Client: The target is a DUF2283 domain-containing protein from Methanobacterium, possibly just one domain of it: MDKTFKMDKDYDVQNDVLYLRIKDDYKYKESIEIEDNIIVDLDVNYRPVALEIVEATSILDVSKFSLKKLIKWDMYIKIDEDSIRINASFIVPVRHRKVEKPITAKTMNDINLPNMQTHYDLATA

The starting design is an 87-residue minibinder: NTLKVDLYFEKAGLLSKYLVDKKTGIIIKKEIDYTIDPKHSKQEQRTEVIIEFKKMVKELKEMGIKVDKQNLKKHLRVLLKIVMENN

Predicted starting complex, target first:
């Protein structure tokens, strides 16, 4: 019964910021920083609805060219009583190959977000 | 023993004035003023806020100030909420 949310990608090449947000309409409530340079937006029900990664080439260890051509993004967010966890993987082209890279991020749930788990992937054109 | 840091957010139309305790890396005083009505999209405003705030944190570290991550995350969260709630 878990719903997977489709996300749109917006890569700001000049500022090196990767922005991913769900395609569904939502009412913004709050933003939190999970780890350095990784920011999650929450809607009024405290559901994660967007992800921003600042200094994205450094954080993700890929070139700007690869990020502009992001092929796949698969992400799982779990909020429990003690922690907020992000596990993601993404696929980018490097030269003539596809490279898969993992991402993990974790912080304390020090603002008492409700328990939830949600899956996200990249919307196809 | 404190440091004054002014962050001017041209696109967001905000001026944040911080007083930072050099020993703890904590923002112990803040003042946030509007400068102009923003003409830029909310996404542009929040990108500016995030980038400029992170530049401040980097500069504090380069000065040898031990930053308090939780205090700084709290202040960034406040700025982003202001941008998103500001019409």

What does the site look like?

Consultant: It is mostly strands with adjoining loops. The target offers acidic residues such as D10, E30, E33, D41 and E52, alongside the nonpolar surfaces of Y19, Y28, I32, I39 and V54. The binder faces them with helix 1, which includes Q43, R46 and I50, and helix 2, which includes K73, R77 and L80. All structures and outcomes here come from a computer model's assessment of the interface, and none from laboratory measurement. Each step is compared with the baseline, the best design up to that point.

Client: The first step is K61V. In helix 1, K61 only grazes the target's D36. What happens?

Consultant: The mutation is predicted to be tolerated, and the baseline stays. V61 has no lasting target contact, while the binder's K54 comes to rest against the target's N37. The lysine at 61 probably contributes little.

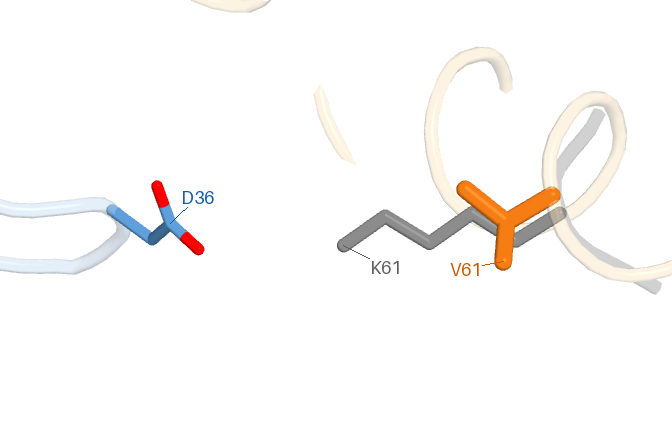
K61V near the target's D36, with the old side chain gray, the new one orange and target residues blue. Dashes in these pictures mark polar contacts in a single prediction; the discussion ignores those that don't recur across predictions.

Client: And K61E, which reverses the charge near that same D36?

Consultant: It too is predicted to be tolerated, without replacing the baseline. E61 makes no steady contact, and the binder's K73 loses a hydrogen bond to the target's T107. Since positive, nonpolar and negative side chains fare alike, position 61 looks peripheral.

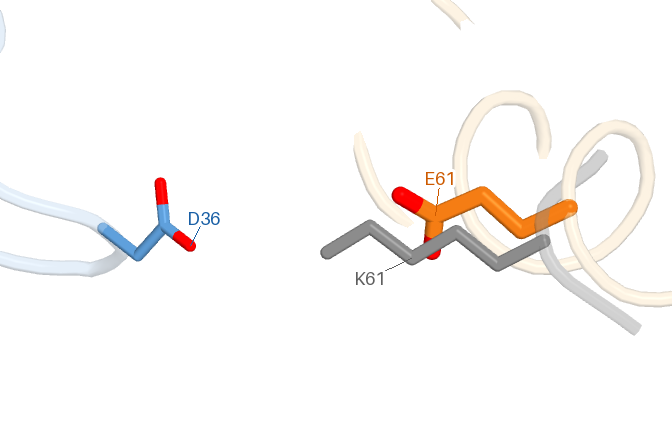
K61E beside the target's D36.

Client: What about R46N/I51H in helix 1? R46 forms salt bridges with the target's D41 and E52 and a hydrogen bond with its S31, while I51 rests against its N15.

Consultant: The pair is predicted to be severely damaging and is dropped. The binder cannot be placed reliably, so its new contacts are unknown. Losing the salt bridges is a plausible cause, but this step cannot separate the two mutations.

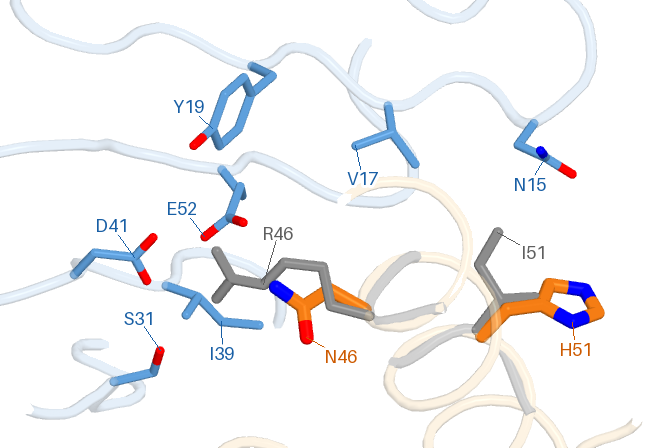
R46N/I51H laid onto the earlier design's pose, with the target's N15, S31, D41 and E52.

Client: In helix 2, R77 lies against the target's E30 and forms a salt bridge with it. How does R77Y fare?

Consultant: It is predicted to be damaging, so arginine stays. Y77 contacts the target's I32 and E33 and hydrogen-bonds to the E33 backbone. However, the salt bridge goes, and the binder's K73 loses its hydrogen bonds to that backbone and to the target's T107. The bulky ring may cost its neighbor more than it adds.

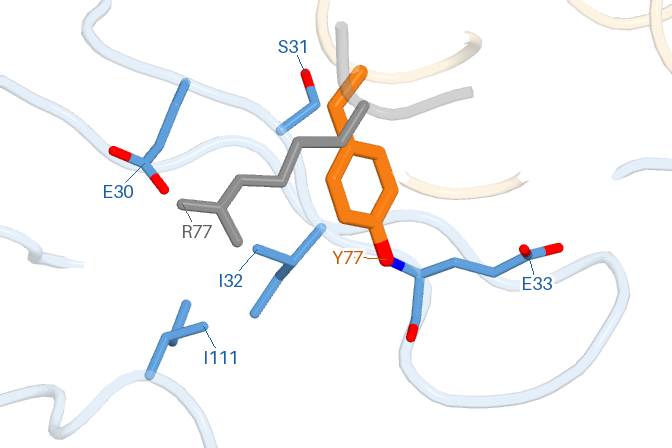
R77Y among the target's E30, S31, I32 and E33.

Client: One turn along, K81 just brushes the target's Y28 and K29. What does K81R do?

Consultant: The swap is predicted to be tolerated, leaving the baseline unchanged. R81 forms a salt bridge with the target's E30, and the binder's Q43 gains a hydrogen bond to the target's R21. The contacts alone don't explain why these additions bring no benefit.

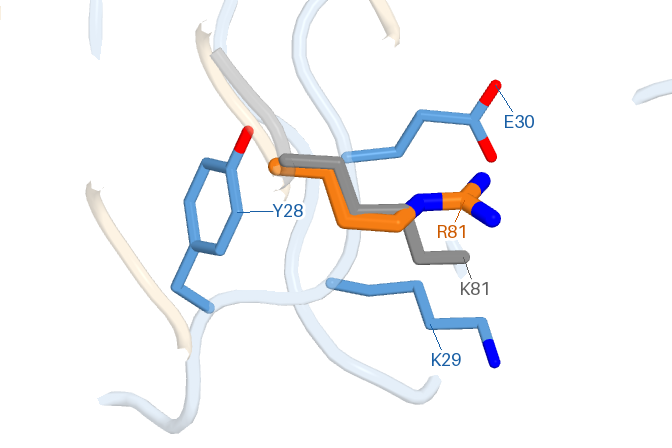
K81R with the target's Y28, K29 and E30.

Client: Next is L80I, also in helix 2, where leucine sits against the target's S31.

Consultant: This is predicted to be advantageous and becomes the baseline. I80 keeps the same contact. Over in helix 1, Q43 gains a hydrogen bond to the target's R21, and K54 settles against the target's N37 and hydrogen-bonds to it. Isoleucine branches closer to the backbone, which may subtly reseat the helices, though its own contact doesn't account for the gain.

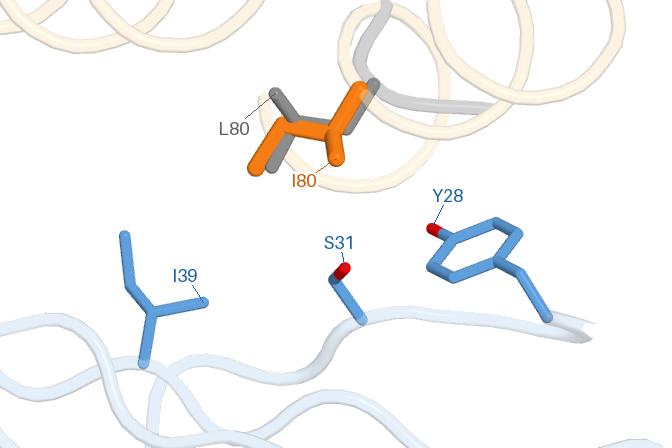
L80I near the target's Y28, S31 and I39.

Client: Q43 now hydrogen-bonds to the target's D10 and R21 and leans on its Y19. What about Q43R?

Consultant: Arginine is predicted to be advantageous, and it joins I80 in the baseline. R43 still lies against the target's Y19 and forms salt bridges with its D10 and E52. A long, positive side chain likely suits this acidic patch better than a neutral amide.

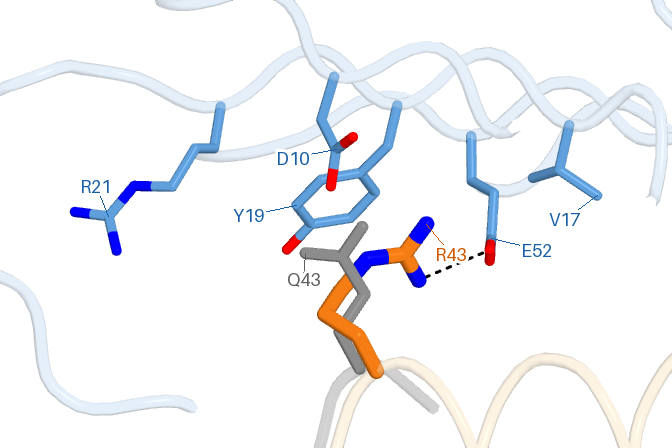
Q43R with the target's D10, Y19, R21 and E52.

Client: R46S changes the arginine that pairs with the target's D41 and E52 and hydrogen-bonds to its S31. What is the effect?

Consultant: The step is predicted to be damaging and is not kept. S46 hardly reaches the target's E52, and the binder's K54 loses its hydrogen bond to the target's N37. The binder's K73 regains bonds to the target's E33 backbone and T107, apparently too little to offset the missing salt bridges.

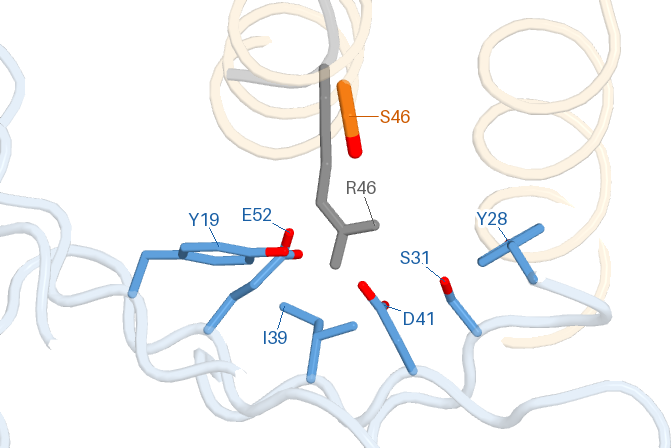
R46S with the target's S31, D41 and E52.

Client: And R43S, at the arginine that bridges the target's D10 and E52 and covers its Y19?

Consultant: Serine is predicted to be damaging here as well, so R43 remains. S43 holds no stable contact with the target, presumably because it has neither the reach nor the charge.

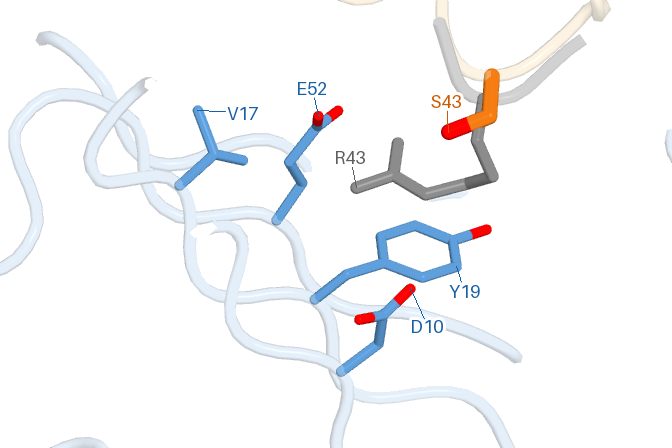
R43S near the target's D10, V17, Y19 and E52.

Client: I51T/I80V alters both helices. I51 touches the target's N15, and I80 its S31. How does that go?

Consultant: Together they are predicted to be damaging, and both isoleucines stay. T51 only skims the target's V17 and V54, and V80 its Y28 and S31. The smaller side chains probably fill the interface less well, though either mutation could be responsible.

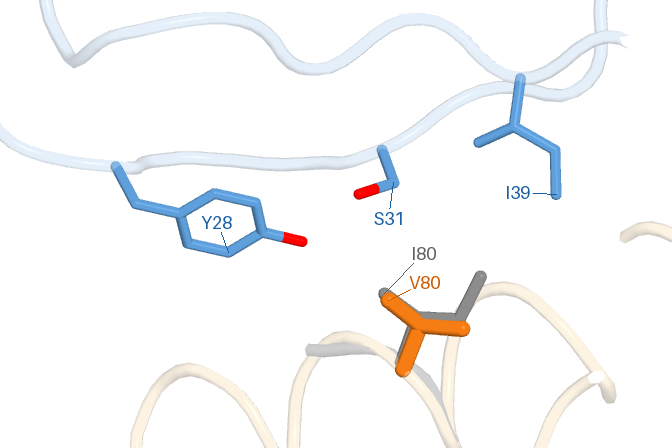
I80V beside the target's Y28, S31 and I39.

Client: What of R46M/I51A? Again, R46 engages the target's S31, D41 and E52, and I51 its N15.

Consultant: This combination is predicted to be highly damaging and is set aside. No trustworthy arrangement of the complex emerges. Methionine lacks arginine's charge and alanine lacks isoleucine's bulk, so two supports may be lost at once.

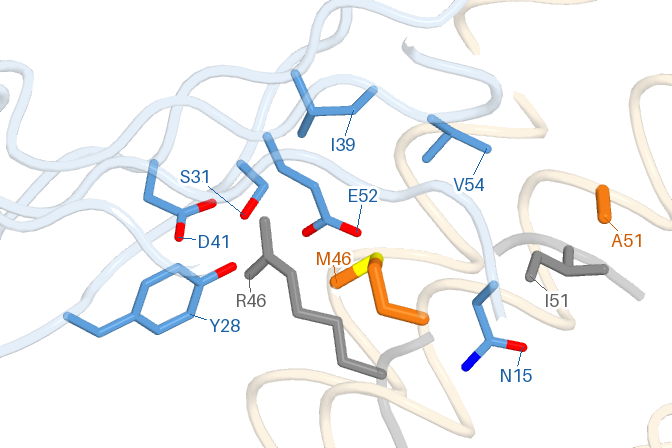
R46M/I51A with the target's N15, S31, D41 and E52.

Client: R77E reverses a charge. R77 currently touches the target's E30 and S31, with a salt bridge to E30. What follows?

Consultant: The reversal is predicted to be advantageous and enters the baseline. E77 lies against the target's I32 and hydrogen-bonds to its E33 backbone. The binder's K73 also bonds to that backbone, while R46 loses its bond to the target's S31. Tyrosine makes similar contacts at 77 yet fares worse, so glutamate may reach the strand with less disturbance to its neighbors.

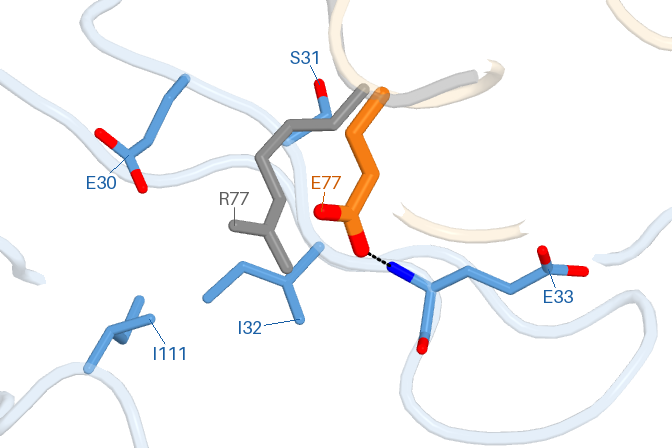
R77E among the target's E30, S31, I32 and E33.

Client: In helix 1, I50 nestles against the target's I39 and V54. What does I50K do?

Consultant: Lysine is predicted to be severely damaging, so I50 stays. K50 still touches both residues and even forms a salt bridge with the target's E52. But the binder's K54 loses its salt bridge to the target's E33 and its packing against N37, and the binder's K73 loses its backbone bond. Burying a charge against nonpolar side chains likely costs more than the new pairing returns.

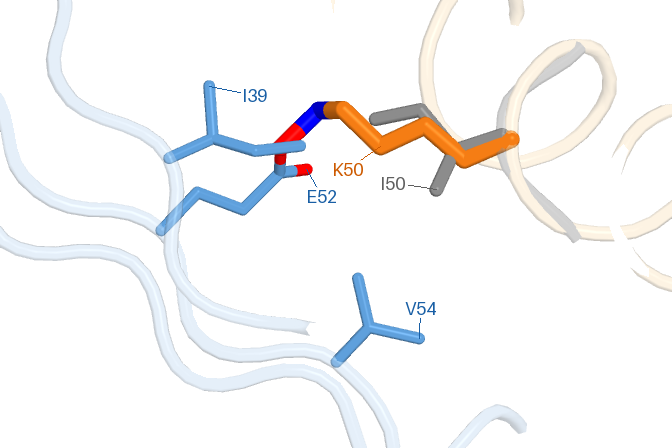
I50K with the target's I39, E52 and V54.

Client: How about R46L? In this baseline, R46 forms salt bridges with the target's D41 and E52 and lies along the latter.

Consultant: It is predicted to be damaging and is not carried forward. L46 still touches the target's E52, but both bridges vanish, and the binder's K54 and K73 lose hydrogen bonds. With serine and leucine both falling short, this position seems to need charge as well as size.

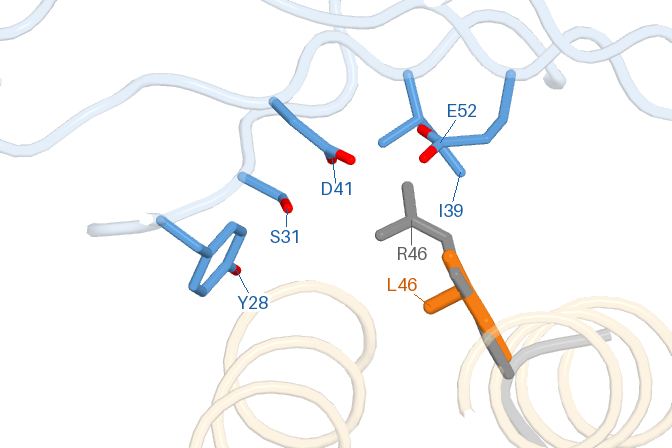
R46L near the target's S31, I39, D41 and E52.

Client: E77D keeps the charge of E77, which contacts the target's I32 and E33 backbone. What is the result?

Consultant: Aspartate is predicted to be strongly damaging, and E77 is retained. D77 makes only glancing contact with the target's S31, I32 and E33, although the binder's R46 recovers its bond to S31. One carbon shorter, aspartate probably cannot reach the backbone, which suggests negative charge alone is not enough.

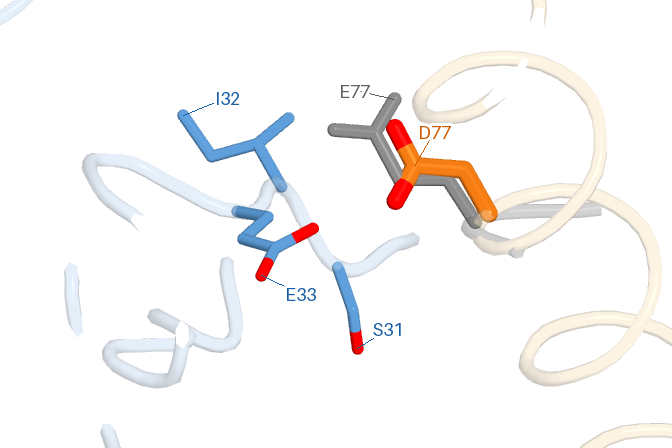
E77D beside the target's S31, I32 and E33.

Client: Now R43S/K73E. R43 pairs with the target's D10 and rests on its Y19, while K73 lies against its E33 and bonds to that residue's backbone.

Consultant: The double mutation is predicted to be very damaging, so the baseline holds. The binder's placement is too uncertain to read contacts from. R43S alone is less harmful on an earlier baseline, so K73E may add to the loss, perhaps by repelling the target's E33.

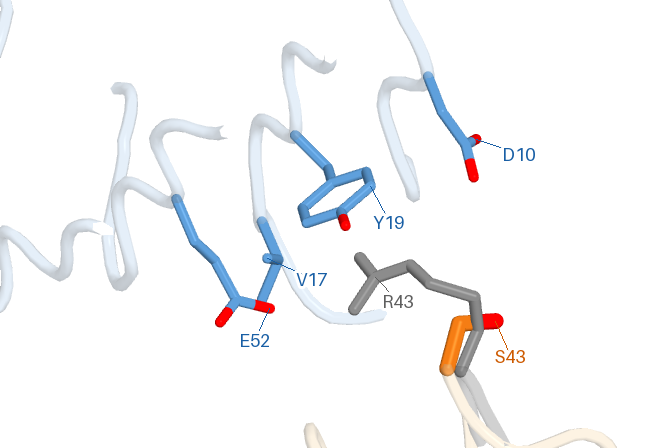
R43S laid onto the earlier design's pose, with the target's D10, V17, Y19 and E52.

Client: What about T47V/E85M? T47 in helix 1 sits against the target's N15, and E85 in helix 2 scarcely meets its K29.

Consultant: This pair is predicted to be advantageous, and both are kept. V47 maintains the N15 contact, M85 rests against the target's Y28, and the binder's K81 no longer sits close to the target's like-charged K29. Extra nonpolar contact and less repulsion may both help, but neither mutation can be credited alone.

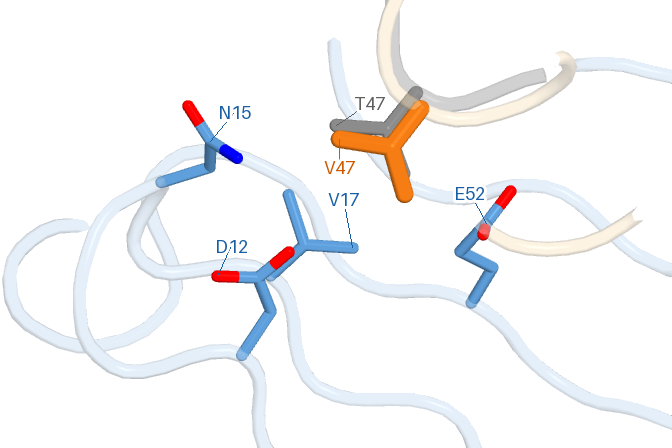
T47V with the target's D12, N15, V17 and E52.

Client: Which design comes out best overall?

Consultant: The one carrying Q43R/T47V/R77E/L80I/E85M, whose interface is confidently modelled and predicted to be far better than the starting one: NTLKVDLYFEKAGLLSKYLVDKKTGIIIKKEIDYTIDPKHSKREQRVEVIIEFKKMVKELKEMGIKVDKQNLKKHLEVLIKIVMMNN

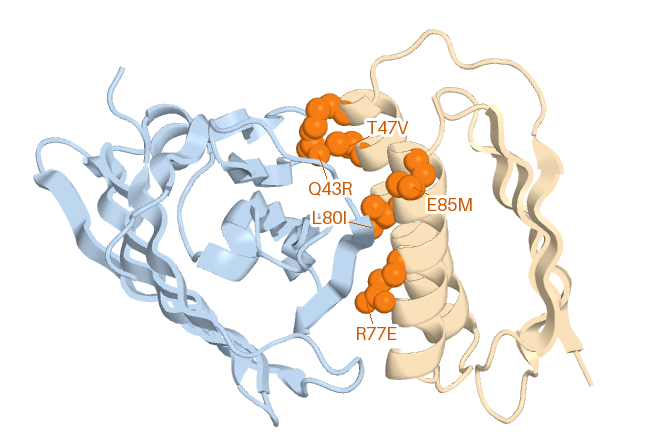
The final complex, with the target pale blue, the binder pale orange and side chains that differ from the start as orange spheres.

Client: So what does this target want from a binder?

Consultant: On helix 1, the predictions favor arginines at 43 and 46, reaching the target's D10, D41 and E52, next to a nonpolar I50 against its I39 and V54. The binder's V47 and I51 flank the target's N15, while its K54, K58 and K69 pair with the target's E33, E55 and D36.

On helix 2, they favor glutamate at 77, long enough to bond to the target's E33 backbone, and isoleucine at 80. The best design also keeps K73 against the target's E33 and places M84 and M85 on its Y28. Binder positions 61 and 81 appear indifferent to the changes tried.

The predictions argue against small or nonpolar replacements for the two arginines, lysine at 50, aspartate or tyrosine at 77, and shrinking 51 and 80 together. Although the site is acidic, an added salt bridge is no guarantee of better predicted binding: each side chain's length and shape must also suit its surroundings.